# Reshaping a minibinder against a Pseudomonas papain-like cysteine protease family protein

Target sequence: MTFKMTVPKVAQDKTMSCWYAAACMVAFYREQGPRLGIPTVYAANTGVTAAQMRLLAKNEGLTDAALPVVCTAEQIEAALRQYGPLWLDGDWFGSAHIIVVTGVDTTSKEIIFNDPDGGTEKQGSVTWFNSKRYVDNPPLYQPPKS

Starting binder sequence: MSRLLRELAEALERALEEAVRDPDDDPEKKEMKRAALRQFRRIVRKGNERALIRFVDEFRRLFR

Predicted structure:
């Protein structure tokens, strides 16, 4: 059974990192349109640490979601239903990168995600997800406005 | 990391190594246990005490 949300795709470019494009996707799921400015650090095209990336994303309104360190497909579905799309860092394609998880198939045990590198939708196994995900910090999501 | 927390981490690593070798596990469960061991080793190597405590909290579910 497939659970999947419709999340606007945002591609990163030379002046933006994957964190910003992914933050836009997660934010635009709740409220479309230009919400996130380009931070001065990002516009200057300087390198940022993982801690700085998370701080910048949190300043744009994203906050921590609860997700187990190693997940079943059913646990990923539950998190997506509770939080919406998830902003996650990992060694997804051999180096540090951010993706936005938008769905999961609990029969095939595959996640569905938007990759800001190219702005495309991709799939990967839950096994791959658990092996590549960084667990130093929780994933991020956009809470609903209240 | 404190001496007590390091000793606990070493004991948990051995328990995870034993759990990975359970011949009765199906392939999906074996892969999940391997992923857990890899993540545990990464947490310990980085000295991330918050992540270690989070992992310990979840530890029992890996053995159910």
């Amino acid at each position: 059974m497939t659970f999947k949300m419709t999340v606007p795709k945002v591609a990163q470019d030379k002046t933006m990192s994957c964190w910003y494009a992914a933050a836009c996707m997660v934010a635009f799921y709740r409220e479309q349109g230009p919400r996130l400015g380009i931070p001065t650090v990002y516009a200057a095209n300087t390198g940022v640490t993982a801690a700085q990336m998370r701080l910048l994303a949190k300043n744009e309104g994203l906050t921590d979601a609860a997700l187990p360190v190693v997940c079943t497909a059913e646990q990923i579905e539950a998190a997506l239903r509770q939080y919406g799309p998830l902003w996650l860092d990992g060694d997804w394609f051999g180096s540090a990168h951010i993706i936005v998880v938008t769905g999961v198939d609990t029969t095939s045990k595959e996640i569905i995600f938007n990759d800001p590198d190219g702005g495309t939708e991709k799939q990967g196994s839950v096994t791959w997800f658990n092996s590549k995900r960084y667990v130093d910090n929780p994933p991020l999501y956009q809470p609903p406005k209240s | 990391m404190s001496r007590l927390l390091r000793e606990l981490a070493e004991a948990l690593e051995r328990a995870l190594e034993e759990a990975v070798r359970d011949p009765d596990d199906d392939p999906e469960k074996k892969e999940m246990k391997r992923a857990a061991l890899r993540q545990f080793r990464r947490i310990v190597r980085k000295g991330n005490e918050r992540a270690l405590i989070r992992f310990v909290d979840e530890f029992r579910r890996l053995f159910r």

The site on this Pseudomonas protein centred on a loop running from Leu67 to Thr72 and a helix and loop spanning Val126 to Pro138. The 64-residue binder met it mainly through helices 2 and 3. Residues named here with numbers up to 64 are the binder's, and all higher numbers are the target's.

All structures and binding outcomes were computed, and none came from an assay. Each variant was built on the best design so far, the baseline, and compared with it.

## E28Y + E31N + R42M + R50Q

In helix 2, Glu28 grazed the target's Lys109, Glu31 rested on Thr127, and Arg42 had no steady partner. In helix 3, Arg50 just reached Asn137. Engineered into the starting design, these changes loosened predicted binding. No reliable pose emerged, and the loss could not be assigned to any one change.

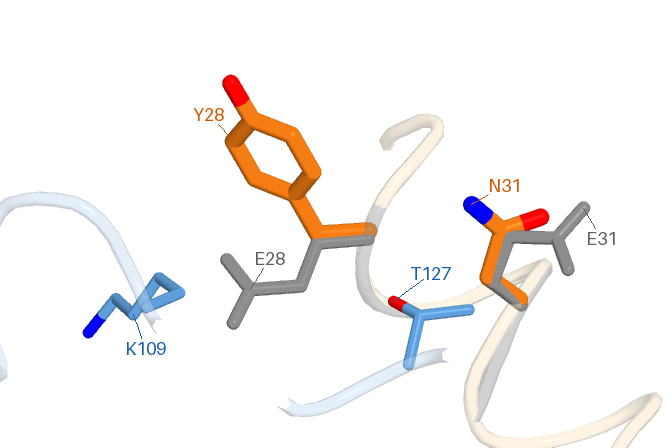
E28Y and E31N are overlaid on the earlier pose, with old side chains gray, new ones orange, and target Lys109 and Thr127 blue. The close-ups each come from a single predicted structure, whose polar contacts are dashed; the text counts only contacts that most of the models share.

## E31D + M32L + Q39N + N48S

Glu31 lay on the target's Thr127, and Met32 on Val70, Cys71 and Thr72. Gln39 touched Val69 and Val135 and hydrogen-bonded to the backbone of Asn130 and Arg133, while loop residue Asn48 bonded to the Asp136 backbone. For this variant, predicted affinity improved, and it became the baseline.

Asn39 kept both backbone bonds and traded the valines for Ser131, Ser48 bonded to Asp136, and Asp31 and Leu32 made only light contact. Ala35 gained contact with Thr127, Ala36 with Val70, and Arg42 with the Arg133 backbone, while Ile43 eased off Val135. The shorter side chains together may have let helix 2 settle closer.

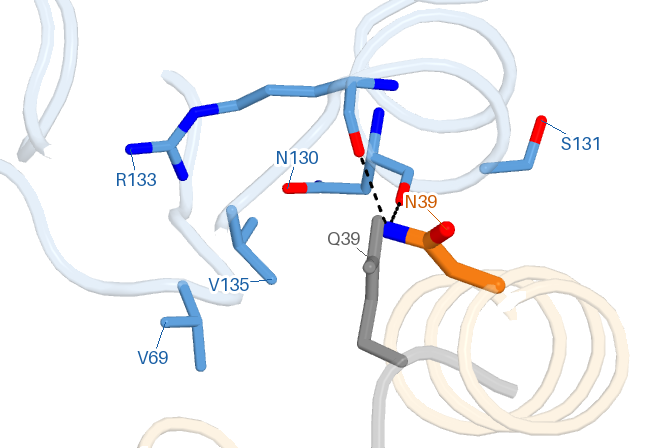
Q39N is shown with target Val69, Asn130, Ser131, Arg133 and Val135.

## L32M + S48N

Two starting residues were restored, replacing Leu32, which skimmed the target around Val70 and Val126, and Ser48, which bonded to Asp136. Against the baseline, the pair likely lost on predicted binding. Its placement was uncertain, so either longer side chain could have been responsible.

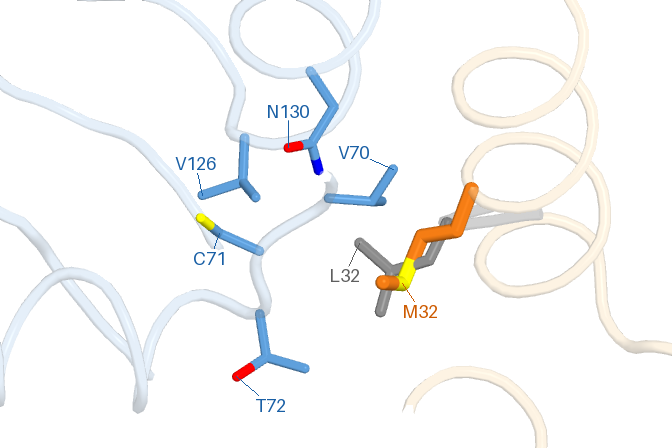
L32M is shown with target Val70, Cys71, Thr72, Val126 and Asn130.

## E28W + L32H + A35Y + R42M

Glu28 formed a salt bridge with the target's Lys109, Leu32 lay lightly near Val70, and Ala35 sat against Thr127, Asn130 and Ser131. Arg42 bonded to the Arg133 backbone and leaned on Tyr134. The variant was predicted to lose much of its affinity and could not be placed reliably. Tyrosine may have been too large for the alanine's space, though polar contacts were removed too.

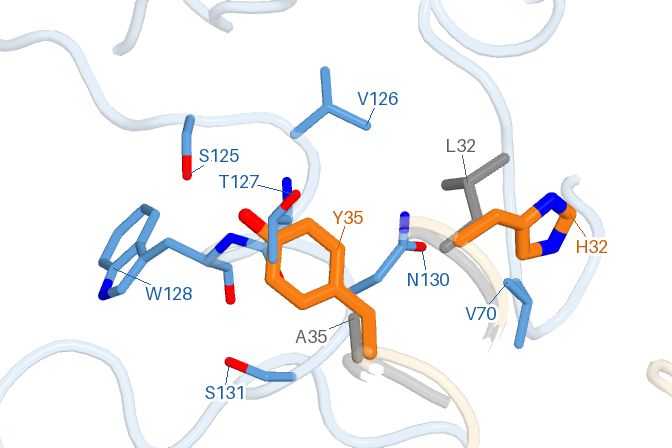
A35Y and L32H are overlaid on the earlier pose near target Val70, Thr127, Asn130 and Ser131.

## R38Y + I43W

Aromatics replaced two helix 2 residues: Arg38, which touched the target's Ser131, and Ile43, which grazed Val135. Modelled binding was severely impaired. There was no dependable pose to inspect, but the rings may have held the helix off the surface.

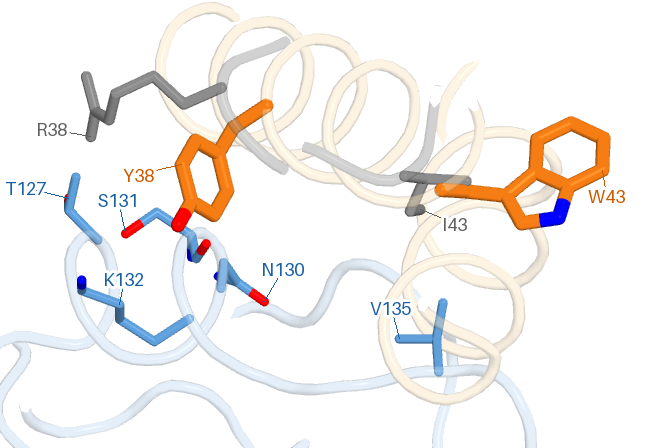
R38Y and I43W are overlaid on the earlier pose near target Ser131, Lys132 and Val135.

## R50A + F55I

On helix 3, Arg50 lay against the target's Asp136 and bonded to Asn137, while Phe55 covered Val69 and Val70. Introduced into the baseline, these changes loosened predicted binding and left the pose unresolved. Losing either the charge beside Asp136 or the broad ring over the valines could have accounted for it.

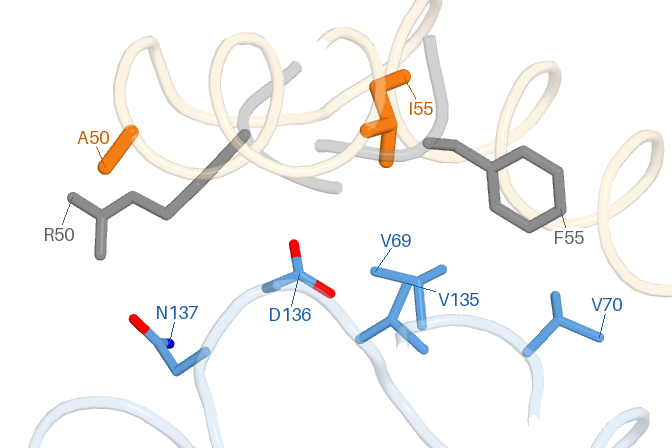
F55I and R50A are shown with target Val69, Val70, Asp136 and Asn137.

## K30R + R38K

In helix 2, Lys30 had no steady target contact, and Arg38 rested on the target's Ser131. Computed affinity improved, and both changes were carried forward. Lys38 still touched Ser131, Arg30 found no partner, and charge was conserved, so the contacts did not explain the gain.

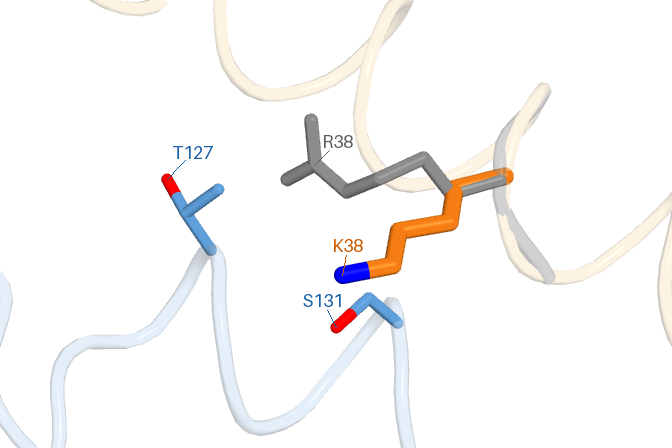
R38K is shown with target Thr127 and Ser131.

## D22N

Asp22 sat in a binder loop without lasting contact with the target. Against the baseline, D22N likely tied on predicted binding, and it was not kept. Asn22 was equally unengaged, which probably made the lost charge unimportant.

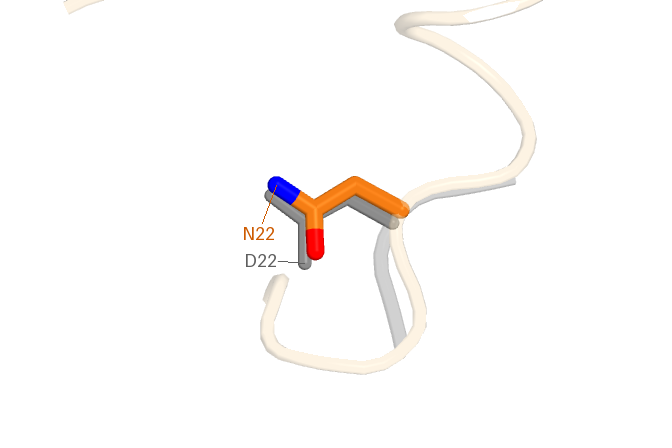
D22N is shown with no target residue near enough to draw.

## A51H

Ala51, on helix 3, nestled against the target's Val135 and Asp136. The variant was predicted to lose affinity sharply. No trustworthy pose was found, but this single change suggested that a space suited to a methyl group could not take an imidazole ring.

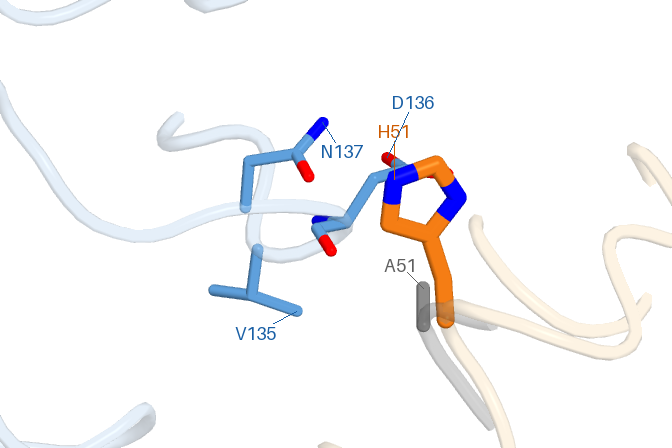
A51H is overlaid on the earlier pose near target Val135, Asp136 and Asn137.

## L62I

Leu62, near the end of helix 3, made no consistent target contact. Predicted binding was improved, and L62I joined the baseline. Ile62 now met the target's Val69 and Val70, and Leu32 settled onto Thr72. Branching closer to the backbone apparently fitted the valine patch better.

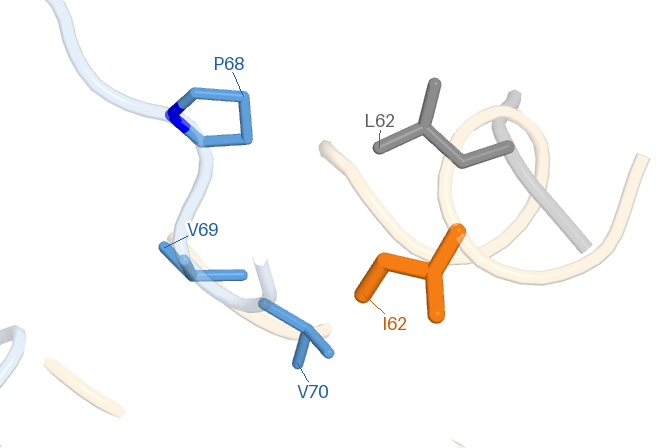
L62I is shown with target Pro68, Val69 and Val70.

## L32M

Leu32, now resting on the target's Thr72, was changed back to methionine on its own. This loosened predicted binding. Met32 actually touched more of the loop, reaching Val70, Cys71 and Thr72, so the contacts alone did not explain the loss. The cost of ordering a more flexible side chain may have contributed.

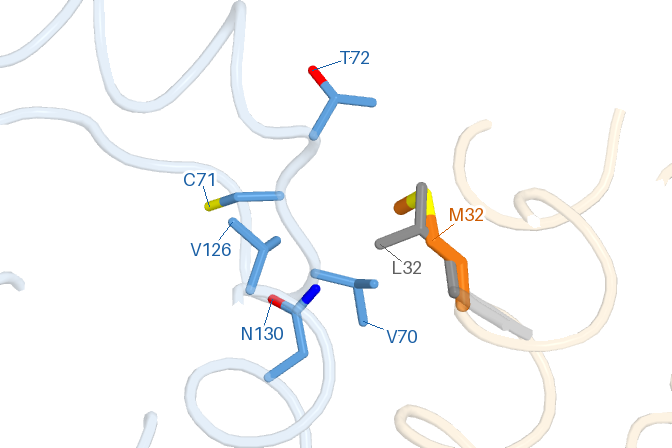
L32M is shown beside target Val70, Cys71 and Thr72.

## L32S + I62V

Both changes shortened side chains on the same target loop, Leu32 at Thr72 and Ile62 at Val69 and Val70. Predicted affinity declined steeply, with no convincing pose. Together they probably removed too much nonpolar surface from that loop.

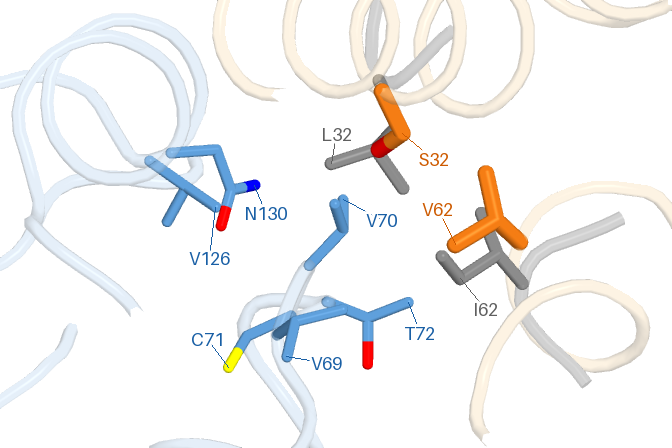
L32S and I62V are shown with target Val69, Val70, Cys71 and Thr72.

## L32Q + R42Y

Leu32 touched the target's Thr72, while Arg42 bonded to the Arg133 backbone and lay against Tyr134. The variant likely lost to the baseline on predicted binding, by a wide margin. The pose was unresolved, but glutamine brought polarity to a nonpolar position, and tyrosine presumably could not mimic arginine's hydrogen bonding.

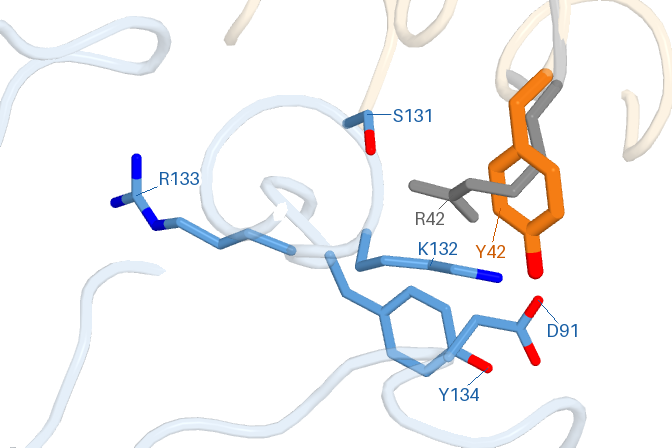
R42Y is overlaid on the earlier pose near target Asp91, Arg133 and Tyr134.

## K38H + R42L + R50H + A51I

Lys38 met the target's Ser131, Arg42 met Arg133 and Tyr134, Arg50 met Asp136, and Ala51 met Val135 and Asp136. The variant was predicted to lose a great deal of affinity and had no reliable placement. Crowding at position 51 was one plausible cause, and the removal of three positive charges another.

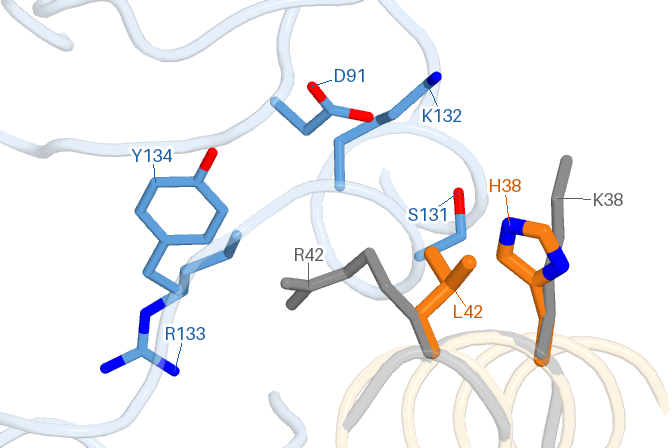
R42L and K38H are overlaid on the earlier pose near target Ser131, Arg133 and Tyr134.

## A35K + R50Y + A51L + E58K

Ala35 sat on the target's Thr127 and Asn130, Arg50 and Ala51 both touched Asp136, and Glu58 bonded to the Val69 backbone. Modelled binding was greatly impaired, and the pose was uncertain. Both alanine sites may have been overfilled, and lysine could not accept a hydrogen bond as glutamate could.

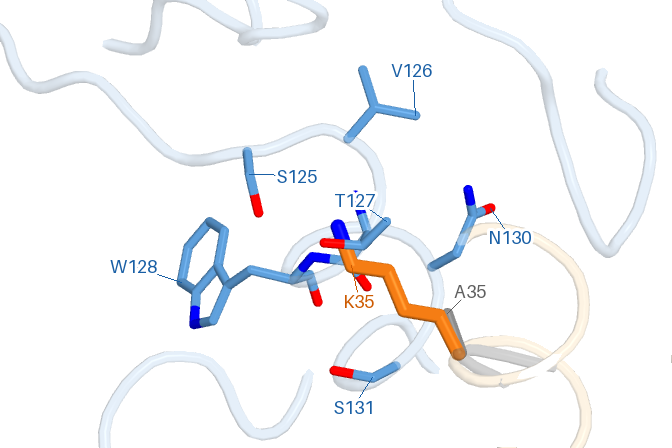
A35K is overlaid on the earlier pose near target Thr127, Asn130 and Ser131.

## R42D + I62Y

Arg42 engaged the target's Arg133 and Tyr134, and Ile62 lay on Val69 and Val70. Built into the baseline, the pair loosened predicted binding markedly, leaving no clear pose. Aspartate lacked arginine's reach and hydrogen-bond donors, while tyrosine may have fitted the valines poorly.

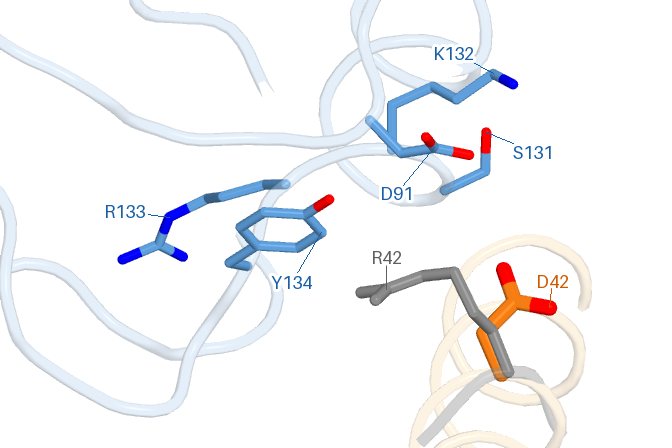
R42D is overlaid on the earlier pose near target Asp91, Arg133 and Tyr134.

## A35N + R42W + R50Y + A51Q

Ala35 faced the target's helix at Thr127 and Asn130, while Arg42, Arg50 and Ala51 lined the loop from Arg133 to Asp136. Computed affinity fell heavily, and the binder could not be positioned with confidence. Added bulk along this close-fitting face was the likeliest reason, although no single change was isolated.

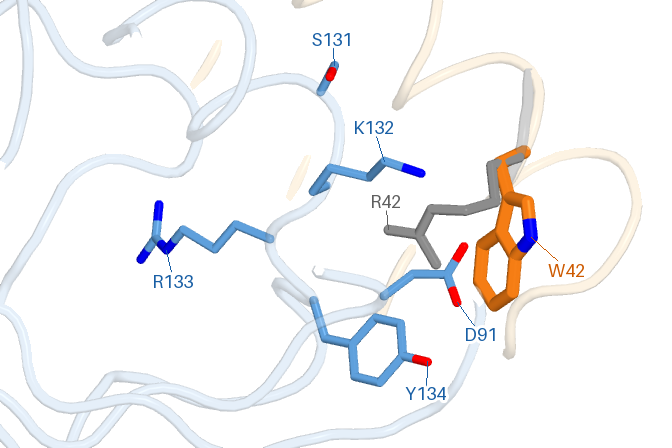
R42W is overlaid on the earlier pose near target Asp91, Arg133 and Tyr134.

## V56F + F63I

Neither Val56 nor Phe63, both in helix 3, touched the target steadily. Against the baseline, the pair likely won on predicted binding, and it was kept. Phe56 and Ile63 made no steady target contact either. Better packing within the binder was a possibility, but the contacts gave no explanation.

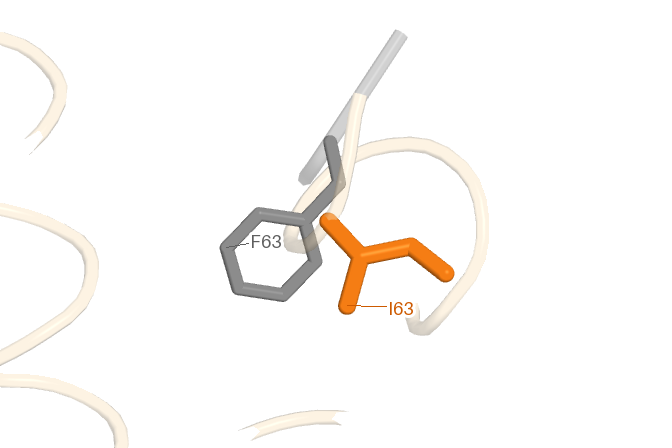
F63I is shown with no target residue near enough to draw.

## A51I + F55N

Ala51 abutted the target's Val135 and Asp136, and Phe55 covered Val69 and Val70. The variant was predicted to suffer a large loss of affinity, with no dependable pose. It may have crowded one contact while stripping hydrophobic cover from the other.

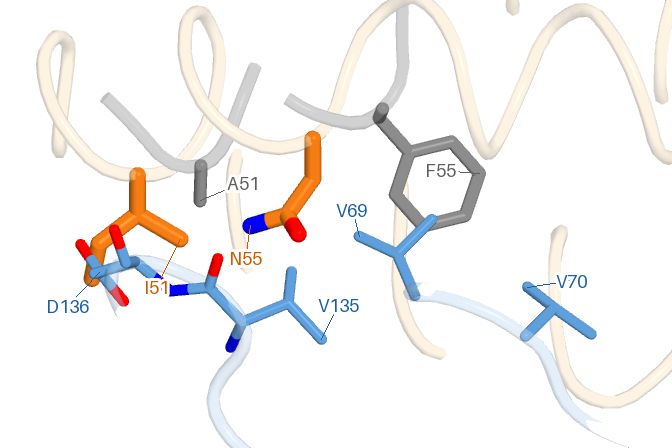
F55N and A51I are overlaid on the earlier pose near target Val69, Val70, Val135 and Asp136.

## The final design

The best design carried K30R + E31D + M32L + R38K + Q39N + N48S + V56F + L62I + F63I. It was predicted to bind far better than the start, and its interface was modelled with confidence.

Final binder sequence: MSRLLRELAEALERALEEAVRDPDDDPEKRDLKRAALKNFRRIVRKGSERALIRFFDEFRRIIR

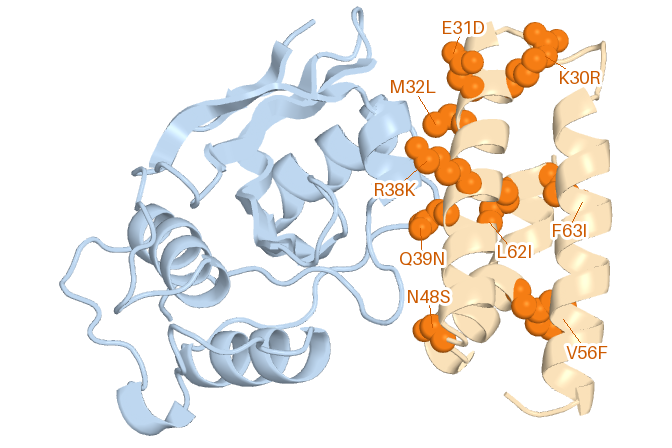
The final complex is shown with the target pale blue, the binder pale orange, and side chains that differ from the start as orange spheres.

## What this target wants from a binder

The predictions favored nonpolar cover over the target's Val69 to Thr72, supplied by Leu32, Ala36, Phe55 and Ile62, with Glu58 bonding to the Val69 backbone. Shape mattered: in single changes, leucine beat methionine at 32 and isoleucine beat leucine at 62.

Along the target's Asn130 to Asn137, they favored polar side chains able to hydrogen-bond, often to backbone. Asn39 engaged Asn130 and Arg133, while Ser48, Arg50 and Arg54 shared Val135 to Asn137. Lys38 rested on Ser131 and Arg42 on Tyr134, and farther out Glu28 paired with Lys109. Every variant replacing Arg42 fared worse, though always alongside other changes.

Where the helices lay against the target, the predictions favored alanine, at 51 on direct evidence and at 35 only from combined changes. They argued against adding bulk at those two positions, and against polar replacements for Leu32 or Phe55, although these too were tried only in combination.